# Reading a Predicted Interface: A Minibinder on a Helicobacter Glycosyltransferase

## The target and its site

The target is a glycosyltransferase from Helicobacter, an enzyme of the family that transfers sugar units onto acceptor molecules. The sequence used here may be only one domain of it.

Target sequence: MQEIIPIVVAFDNNYCIPAGVSLYSMLANAKRERERERVKLFYKIHCLVENLSAENVAKLEETIAPFSAFSSIEFLDITDKELEPRHNYRKLDPLIASEIKKLYLKLNAFSQKRFSKMIMCRFFFASLFPQYDKMIMFDVDTLFVGDISESFFIPLGTHYFGAVREKDLIAINRNSAIK

The binder is a minibinder of 69 residues.

Starting design: MKVKIEIIEKKDGEVEPSLVLLFYLEDKDKMYKFSSVTVPPEDVKNTLKKAEEAAKGVPGAKEFEYSIK

Every structure and every outcome below was computed, not measured, so whether any of these designs really binds is unknown.

The starting design faced a target surface with two characters. One part was helical and largely nonpolar, with I17, P18, G20 and V21, followed by the more polar S25 and N29, and with E62 on another helix. The other part was loop: N14 on one side, and the stretch D141, T142, L143 and V145 on the other.

The binder met this surface with strands and one helix. On its strands, F23 packed on target L143, L25 on V21, and D27 on I17. K30 hydrogen-bonded to N14, and Y32 bonded to the backbone of N14 while packing on Y15 and P18. F34 had the widest reach, touching P18, V21, D141, T142 and L143. S35 paired backbone to backbone with D141, and its side chain bonded to the same residue's backbone. On the helix, K50 packed on N29 and V145 and bonded to the backbone of V145, while A54 sat on S25. In the loop after it, V58 covered G20 and V21, and P59 rested on E62.

Each mutant below was built on the running best, the best design up to that point. A mutant that beat it replaced it; any other was set aside.

## K30Y + S35A

This mutant changed two strand-side positions of the binder, and it was far inferior by the score. The running best stayed. K30 had bonded to target N14, and S35 had held D141 through both backbone and side chain. The model gave no dependable placement for the mutant, so its new contacts cannot be read. Alanine has no hydroxyl, so losing the side-chain bond to D141 may have contributed, but the two substitutions were not separated.

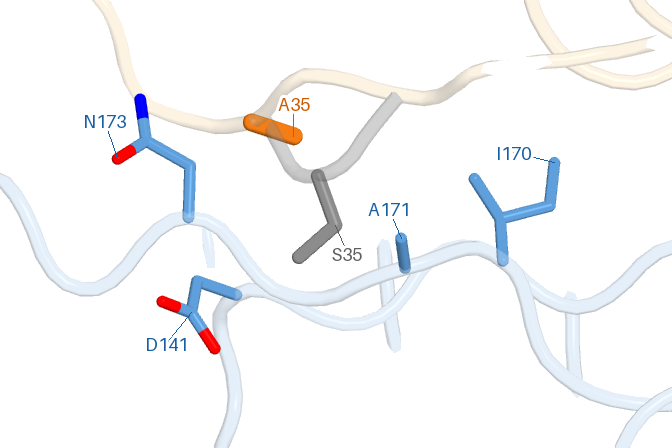
Close-up of S35A, with the old side chain in gray, the new one in orange, and target residues D141, I170, A171 and N173 in blue. These views use one predicted model apiece and draw its polar contacts as dashes; the description keeps to bonds found in a majority of the models.

## F23L

A single substitution on strand 2 replaced an aromatic side chain with a smaller, still hydrophobic one. Predicted affinity fell, and the running best was kept. F23 had packed on target L143. Since leucine is also suited to a nonpolar neighbor, the contacts alone do not explain the drop, and the mutant's own pose was too uncertain to help.

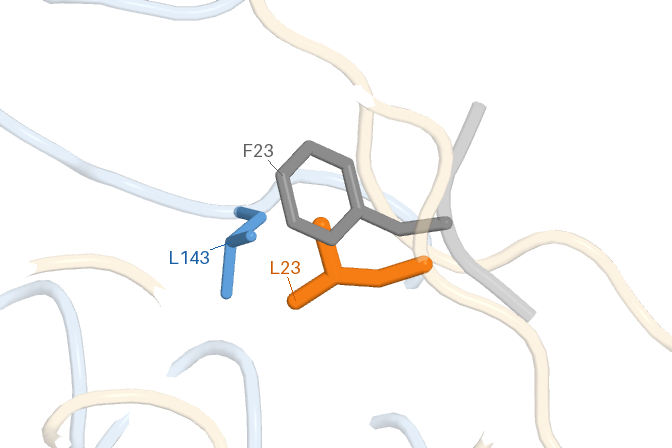
Close-up of F23L, the mutant laid onto the earlier design's pose, with target residue L143.

## L25A + S35N + A54S

Three binder positions changed together, and the mutant was predicted to be severely deleterious, so it was not carried forward. L25 had packed on target V21, S35 had bonded to D141, and A54 had rested on S25. Where the new side chains would sit could not be said reliably. Alanine offers much less nonpolar surface than leucine, a plausible part of the loss, but the result belongs to all three substitutions.

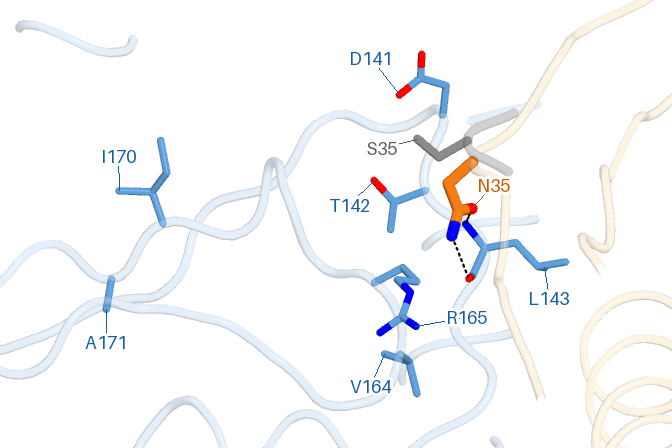
Close-up of S35N, with target residues D141, T142, L143, V164, R165, I170 and A171.

## F23L + Y32N + V58Q

This mutant came out behind in the prediction, and the running best held. Before the change, F23 covered target L143, Y32 packed on Y15 and P18 while bonding to the backbone of N14, and V58 covered G20 and V21. Two of the replacements, asparagine and glutamine, are polar, which probably suits the nonpolar parts of this surface less well. The share of each substitution is unknown, and the modeled pose was not firm enough to show it.

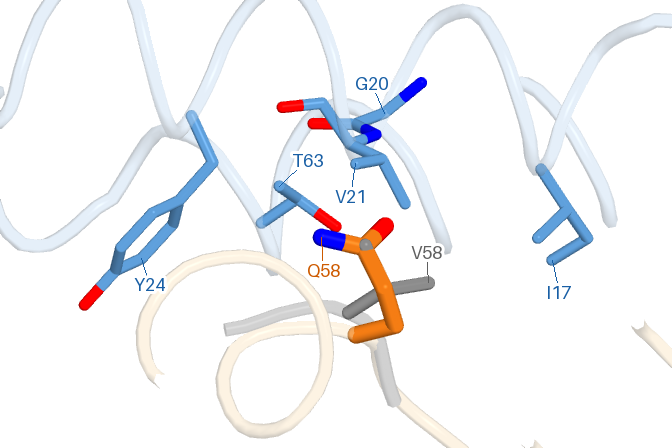
Close-up of V58Q, with target residues I17, G20, V21, Y24 and T63.

## T47W + G57M + P59R

Here three larger side chains entered the helix and the loop after it, and the mutant was predicted to be damaging. It was dropped. T47 had only grazed target V145, G57 had made slight contact with Y24 and T63, and P59 had packed on E62. The added bulk may have been hard to fit against the target, though the unsettled pose leaves this as a guess covering all three.

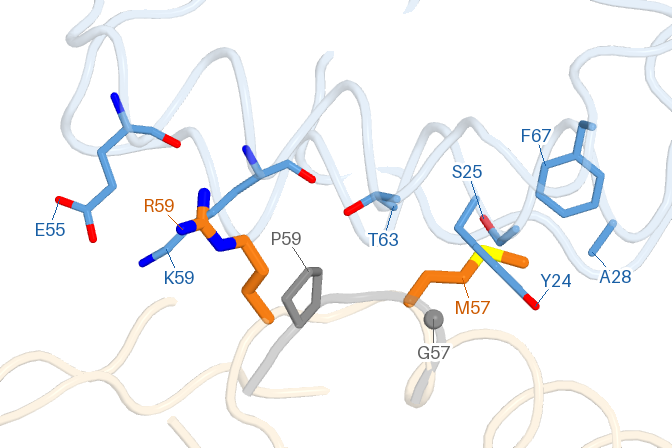
Close-up of P59R and G57M, the mutant laid onto the earlier design's pose, with target residues Y24, S25, A28, E55, K59, T63 and F67.

## L25A

Tested alone, this substitution was inferior by the score, and the running best did not change. L25 had packed on target V21 from strand 2. Alanine keeps the nonpolar character but gives up most of the size, so the likeliest reading is that too little side chain remained to cover the valine. No trustworthy new contact was modeled.

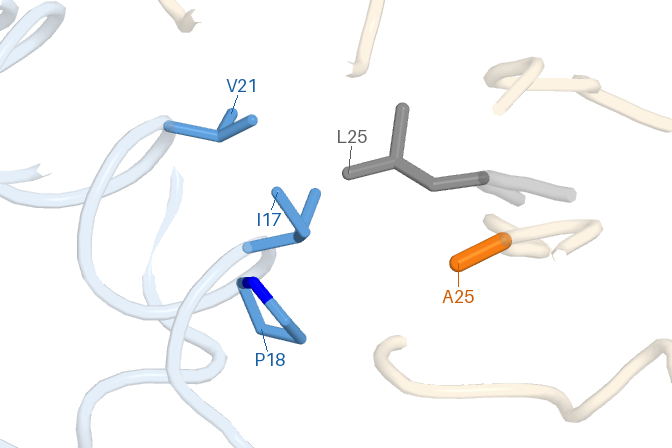
Close-up of L25A, with target residues I17, P18 and V21.

## F34L + D43N + P59N

Predicted affinity fell for this mutant, which was set aside. F34 had touched target P18, V21, D141, T142 and L143, and P59 had packed on E62; D43 had no steady contact with the target. Leucine is smaller than phenylalanine and lacks its ring, so it may have covered less of that broad contact. The other two substitutions could also have contributed.

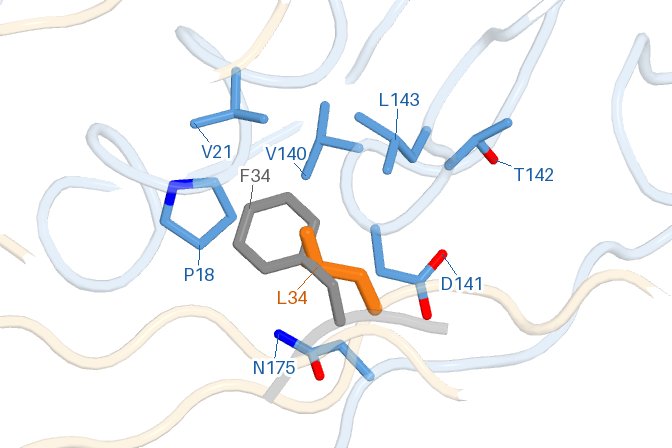
Close-up of F34L, with target residues P18, V21, V140, D141, T142, L143 and N175.

## V58R

This single substitution in the loop after the helix was far behind in the prediction, and the earlier design remained the running best. V58 had packed on target G20 and V21. Arginine is long and positively charged, a probable mismatch for a spot where a compact nonpolar side chain had been in contact. How the arginine would settle was not resolved.

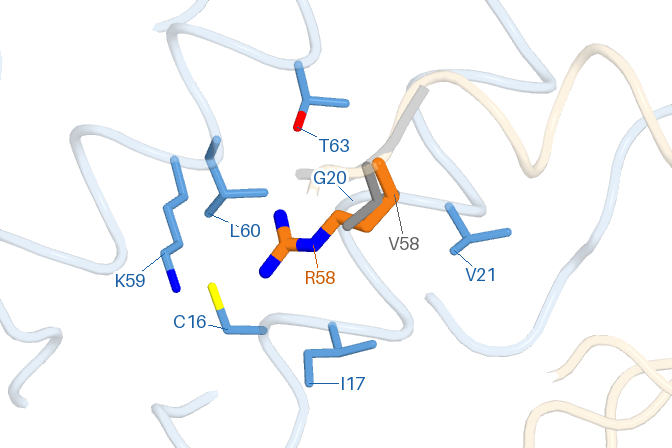
Close-up of V58R, with target residues C16, I17, G20, V21, K59, L60 and T63.

## K50Q

The helix lysine became glutamine, and the mutant was predicted to be deleterious. The running best stood. K50 had packed on target N29 and V145, and its side chain had bonded to the backbone of V145. Glutamine can still hydrogen-bond, but it is shorter and uncharged, so it may not have replaced that combined contact.

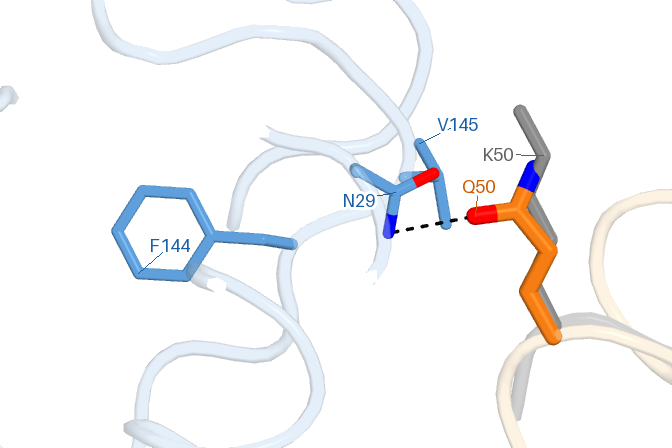
Close-up of K50Q, with target residues N29, F144 and V145.

## E53D + P59L

This pair was far inferior by the score and was discarded. E53 had only brushed target Y24, while P59 had packed on E62. Aspartate keeps the charge of glutamate on a shorter side chain, and leucine keeps the nonpolar character of proline. Nothing in the earlier contacts accounts for so large a drop, and the pair was not split.

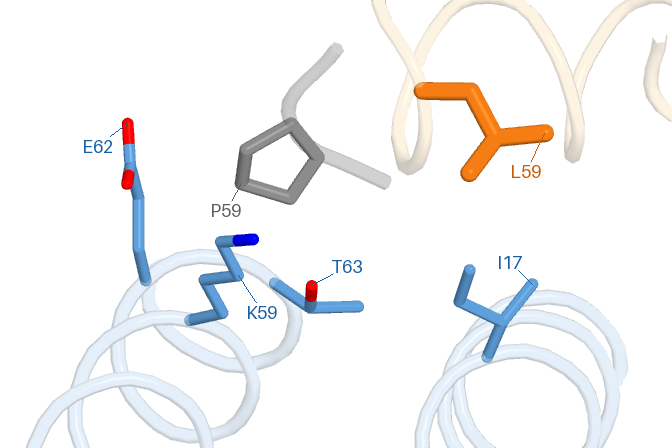
Close-up of P59L, with target residues I17, K59, E62 and T63.

## F34L + V39T + A54D

The mutant was predicted to be strongly damaging, leaving the running best in place. F34 had its broad contact with target P18, V21 and the D141 to L143 stretch, and A54 had packed on S25. V39 had no steady target contact. Besides the smaller side chain at 34, aspartate brought a negative charge to a position that had been small and nonpolar. Either could have hurt, and the data cannot divide the blame.

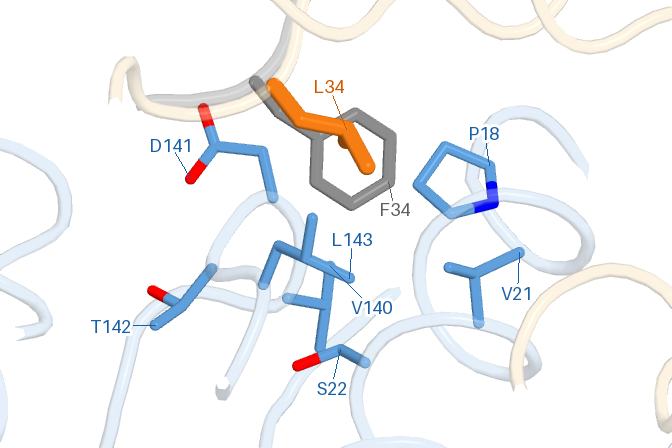
Close-up of F34L, with target residues P18, V21, S22, V140, D141, T142 and L143.

## F34L + E53Y + G57A

Again predicted affinity fell, and this mutant was not kept. F34 gave up its aromatic ring beside target L143 and its neighbors. E53 and G57 had both lain lightly against Y24, with G57 also near T63. The loss is consistent with a need for the larger side chain at 34, but it came with two other substitutions and an unreliable pose.

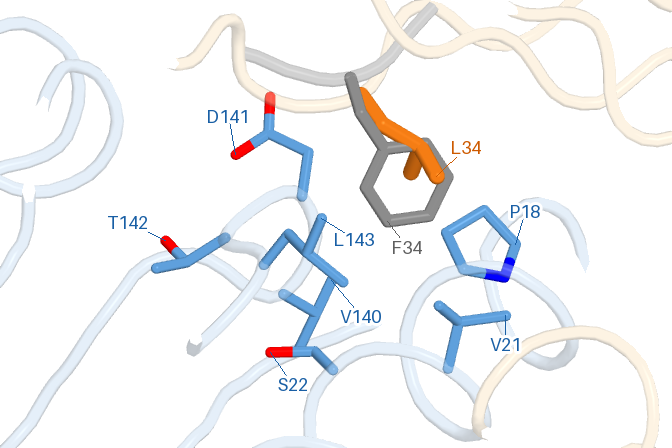
Close-up of F34L, with target residues P18, V21, S22, V140, D141, T142 and L143.

## K50L

This second single test at position 50 was also inferior by the score, so the running best carried on. Leucine could in principle pack on target N29 and V145, but its side chain cannot hydrogen-bond to the backbone of V145 as the lysine's had. Together with K50Q, this suggests that the lysine's length and charge both mattered.

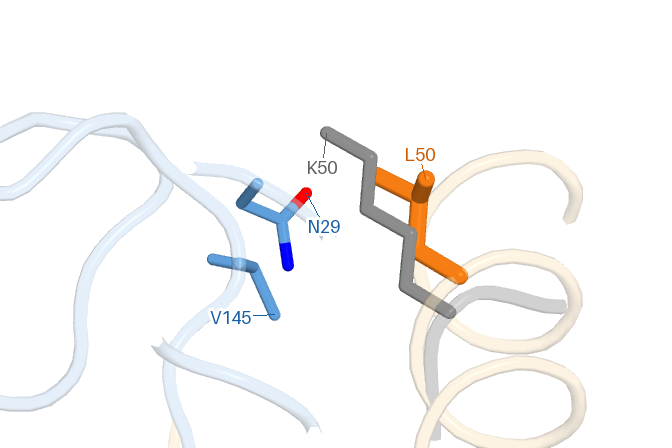
Close-up of K50L, the mutant laid onto the earlier design's pose, with target residues N29 and V145.

## L25F + A51L + P59F

Three larger hydrophobic side chains went in together, and the mutant came out behind in the prediction. It was set aside. L25 had packed on target V21, A51 had lightly met L143, and P59 had rested on E62. Greasy character was preserved or increased, so polarity cannot be the problem; excess size is a possible one, not assignable to any single position.

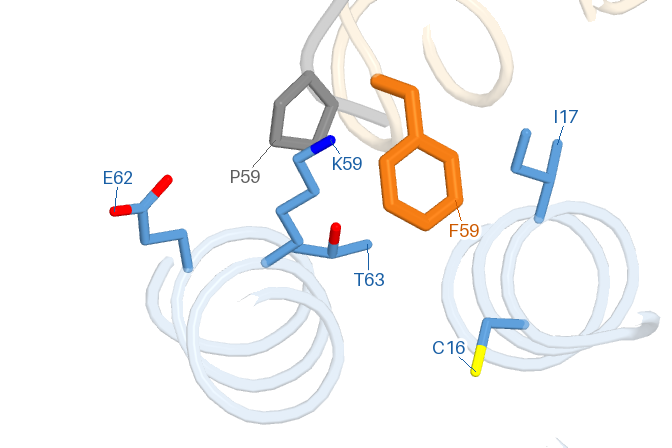
Close-up of P59F, with target residues C16, I17, K59, E62 and T63.

## E26Q + E53D + G57A

This mutant was far superior by the score and became the new running best. E26 had no steady target contact, and neither did Q26. D53 still only grazed target Y24, as E53 had, while A57 now packed on Y24, where the glycine had barely reached. V58 also gained I17. Yet D27 lost its packing on I17, K30 its bond to N14, and P59 its contact with E62. The alanine's added methyl group may have helped, but the contact changes do not explain the whole gain. E53D and G57A had each appeared in a losing mutant, a reminder that companions matter.

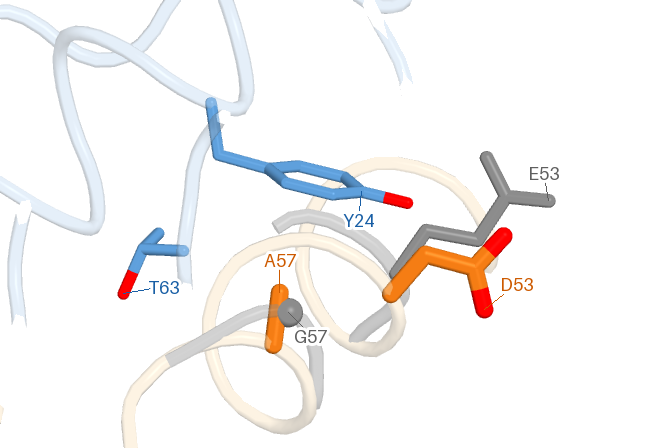
Close-up of G57A and E53D, with target residues Y24 and T63.

## L25I

Built on that new design, this single substitution was predicted to be highly beneficial, and it was carried forward. L25 had packed on target V21; I25 packed on both I17 and V21. Isoleucine has the same size and nonpolar character as leucine but a different shape, which may have suited the pair better. D27 also packed on I17 again, and the backbone of A57 gained a hydrogen bond to T63.

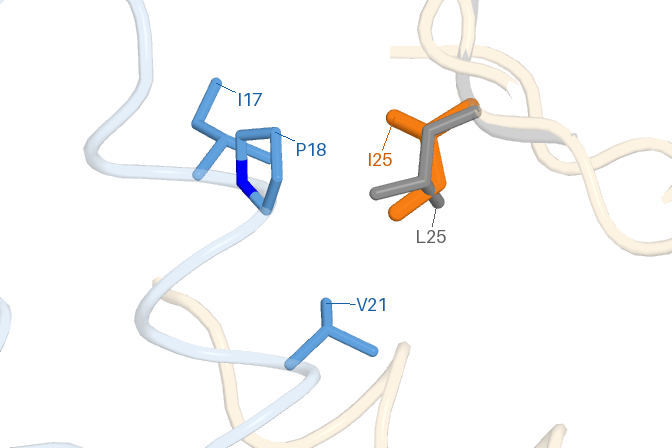
Close-up of L25I, with target residues I17, P18 and V21.

## E14S + F23L

This mutant came out ahead in the prediction, by a plain margin, and replaced the running best. Position 14 made no steady target contact before or after. In this background F23 had packed on target V21 and L143, and L23 kept only L143. A lost contact does not explain a gain, so the cause stays open. F23L had fallen behind when tried alone in the starting design; the changed background, the added E14S, or both could account for the difference.

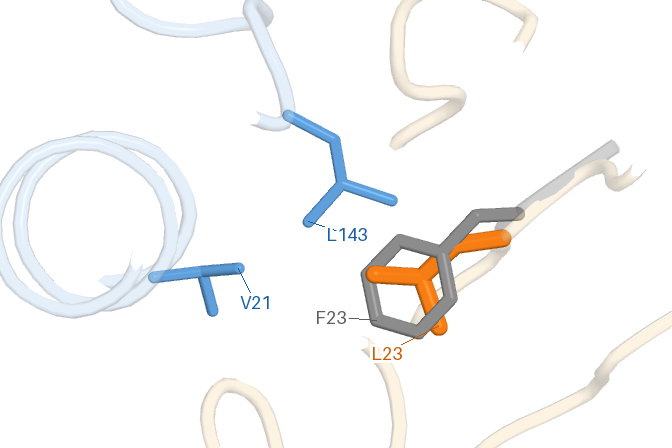
Close-up of F23L, with target residues V21 and L143.

## A54L + A57V

Two small helix residues became larger, and the mutant was predicted to be severely deleterious, so the running best was retained. A54 had packed on target S25, and A57 on Y24, with its backbone bonded to T63. Both new side chains are nonpolar, so crowding is a reasonable suspicion, though the pose was unclear and the substitutions were not separated.

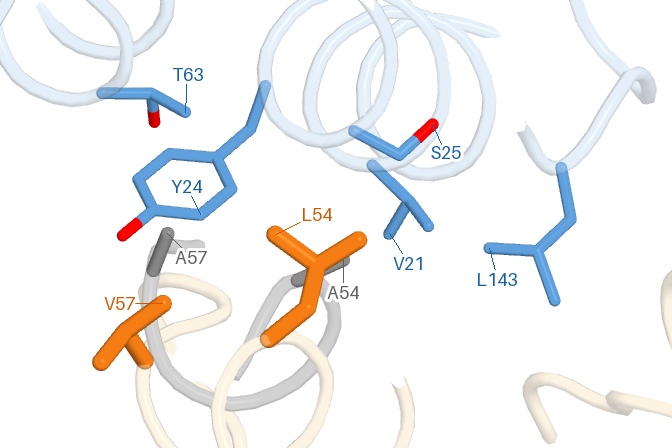
Close-up of A54L and A57V, the mutant laid onto the earlier design's pose, with target residues V21, Y24, S25, T63 and L143.

## The best design

The overall best was the E14S + F23L mutant, which also carried L25I, E26Q, E53D and G57A. It was predicted to be far better than the starting design.

Final design: MKVKIEIIEKKDGSVEPSLVLLLYIQDKDKMYKFSSVTVPPEDVKNTLKKAEDAAKAVPGAKEFEYSIK

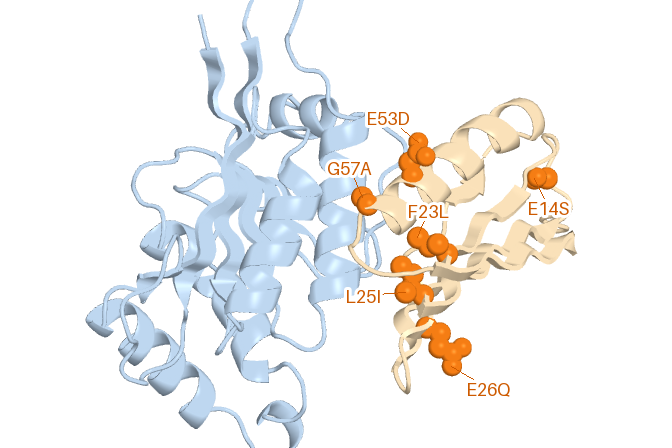
The whole final complex, with the target in pale blue, the binder in pale orange, and the side chains that differ from the start as orange spheres.

## What this target wants from a binder

The predictions favor a fitted nonpolar strand surface against target I17, P18, V21 and L143. At binder position 25, a mid-sized aliphatic side chain did best: isoleucine beat leucine, alanine alone was too little, and phenylalanine lost in company. At 34, phenylalanine spans P18, V21, D141 and L143 in the final model; every mutant with leucine there lost, though always alongside other substitutions. Position 23 accepted leucine in the final background but not in the first, so its best residue depends on context.

Position 58 calls for a compact nonpolar side chain over I17, G20 and V21. Arginine there was heavily penalized on its own, and glutamine lost in combination.

Polar anchors frame this surface. K50 is the best supported, since both single replacements lost; it reaches N29 and V145. S35 holds the loop at D141 and L143, and both mutants that changed it fared very badly, though never by that change alone. K30 and Y32 meet N14 in the final model, but their roles were not isolated.

Where the helix lies close to S25 and Y24, the predictions favor small residues: alanine at 54 and at 57. Larger ones lost at both, again only in combinations, and serine and aspartate at 54 did no better. Proline at 59 outlasted every replacement, none of them tested alone.

What to avoid, then, is charge or strong polarity over the nonpolar patch, too small a side chain at 25, and unneeded bulk along the helix. A substitution that fails in one background also deserves another look in a better one.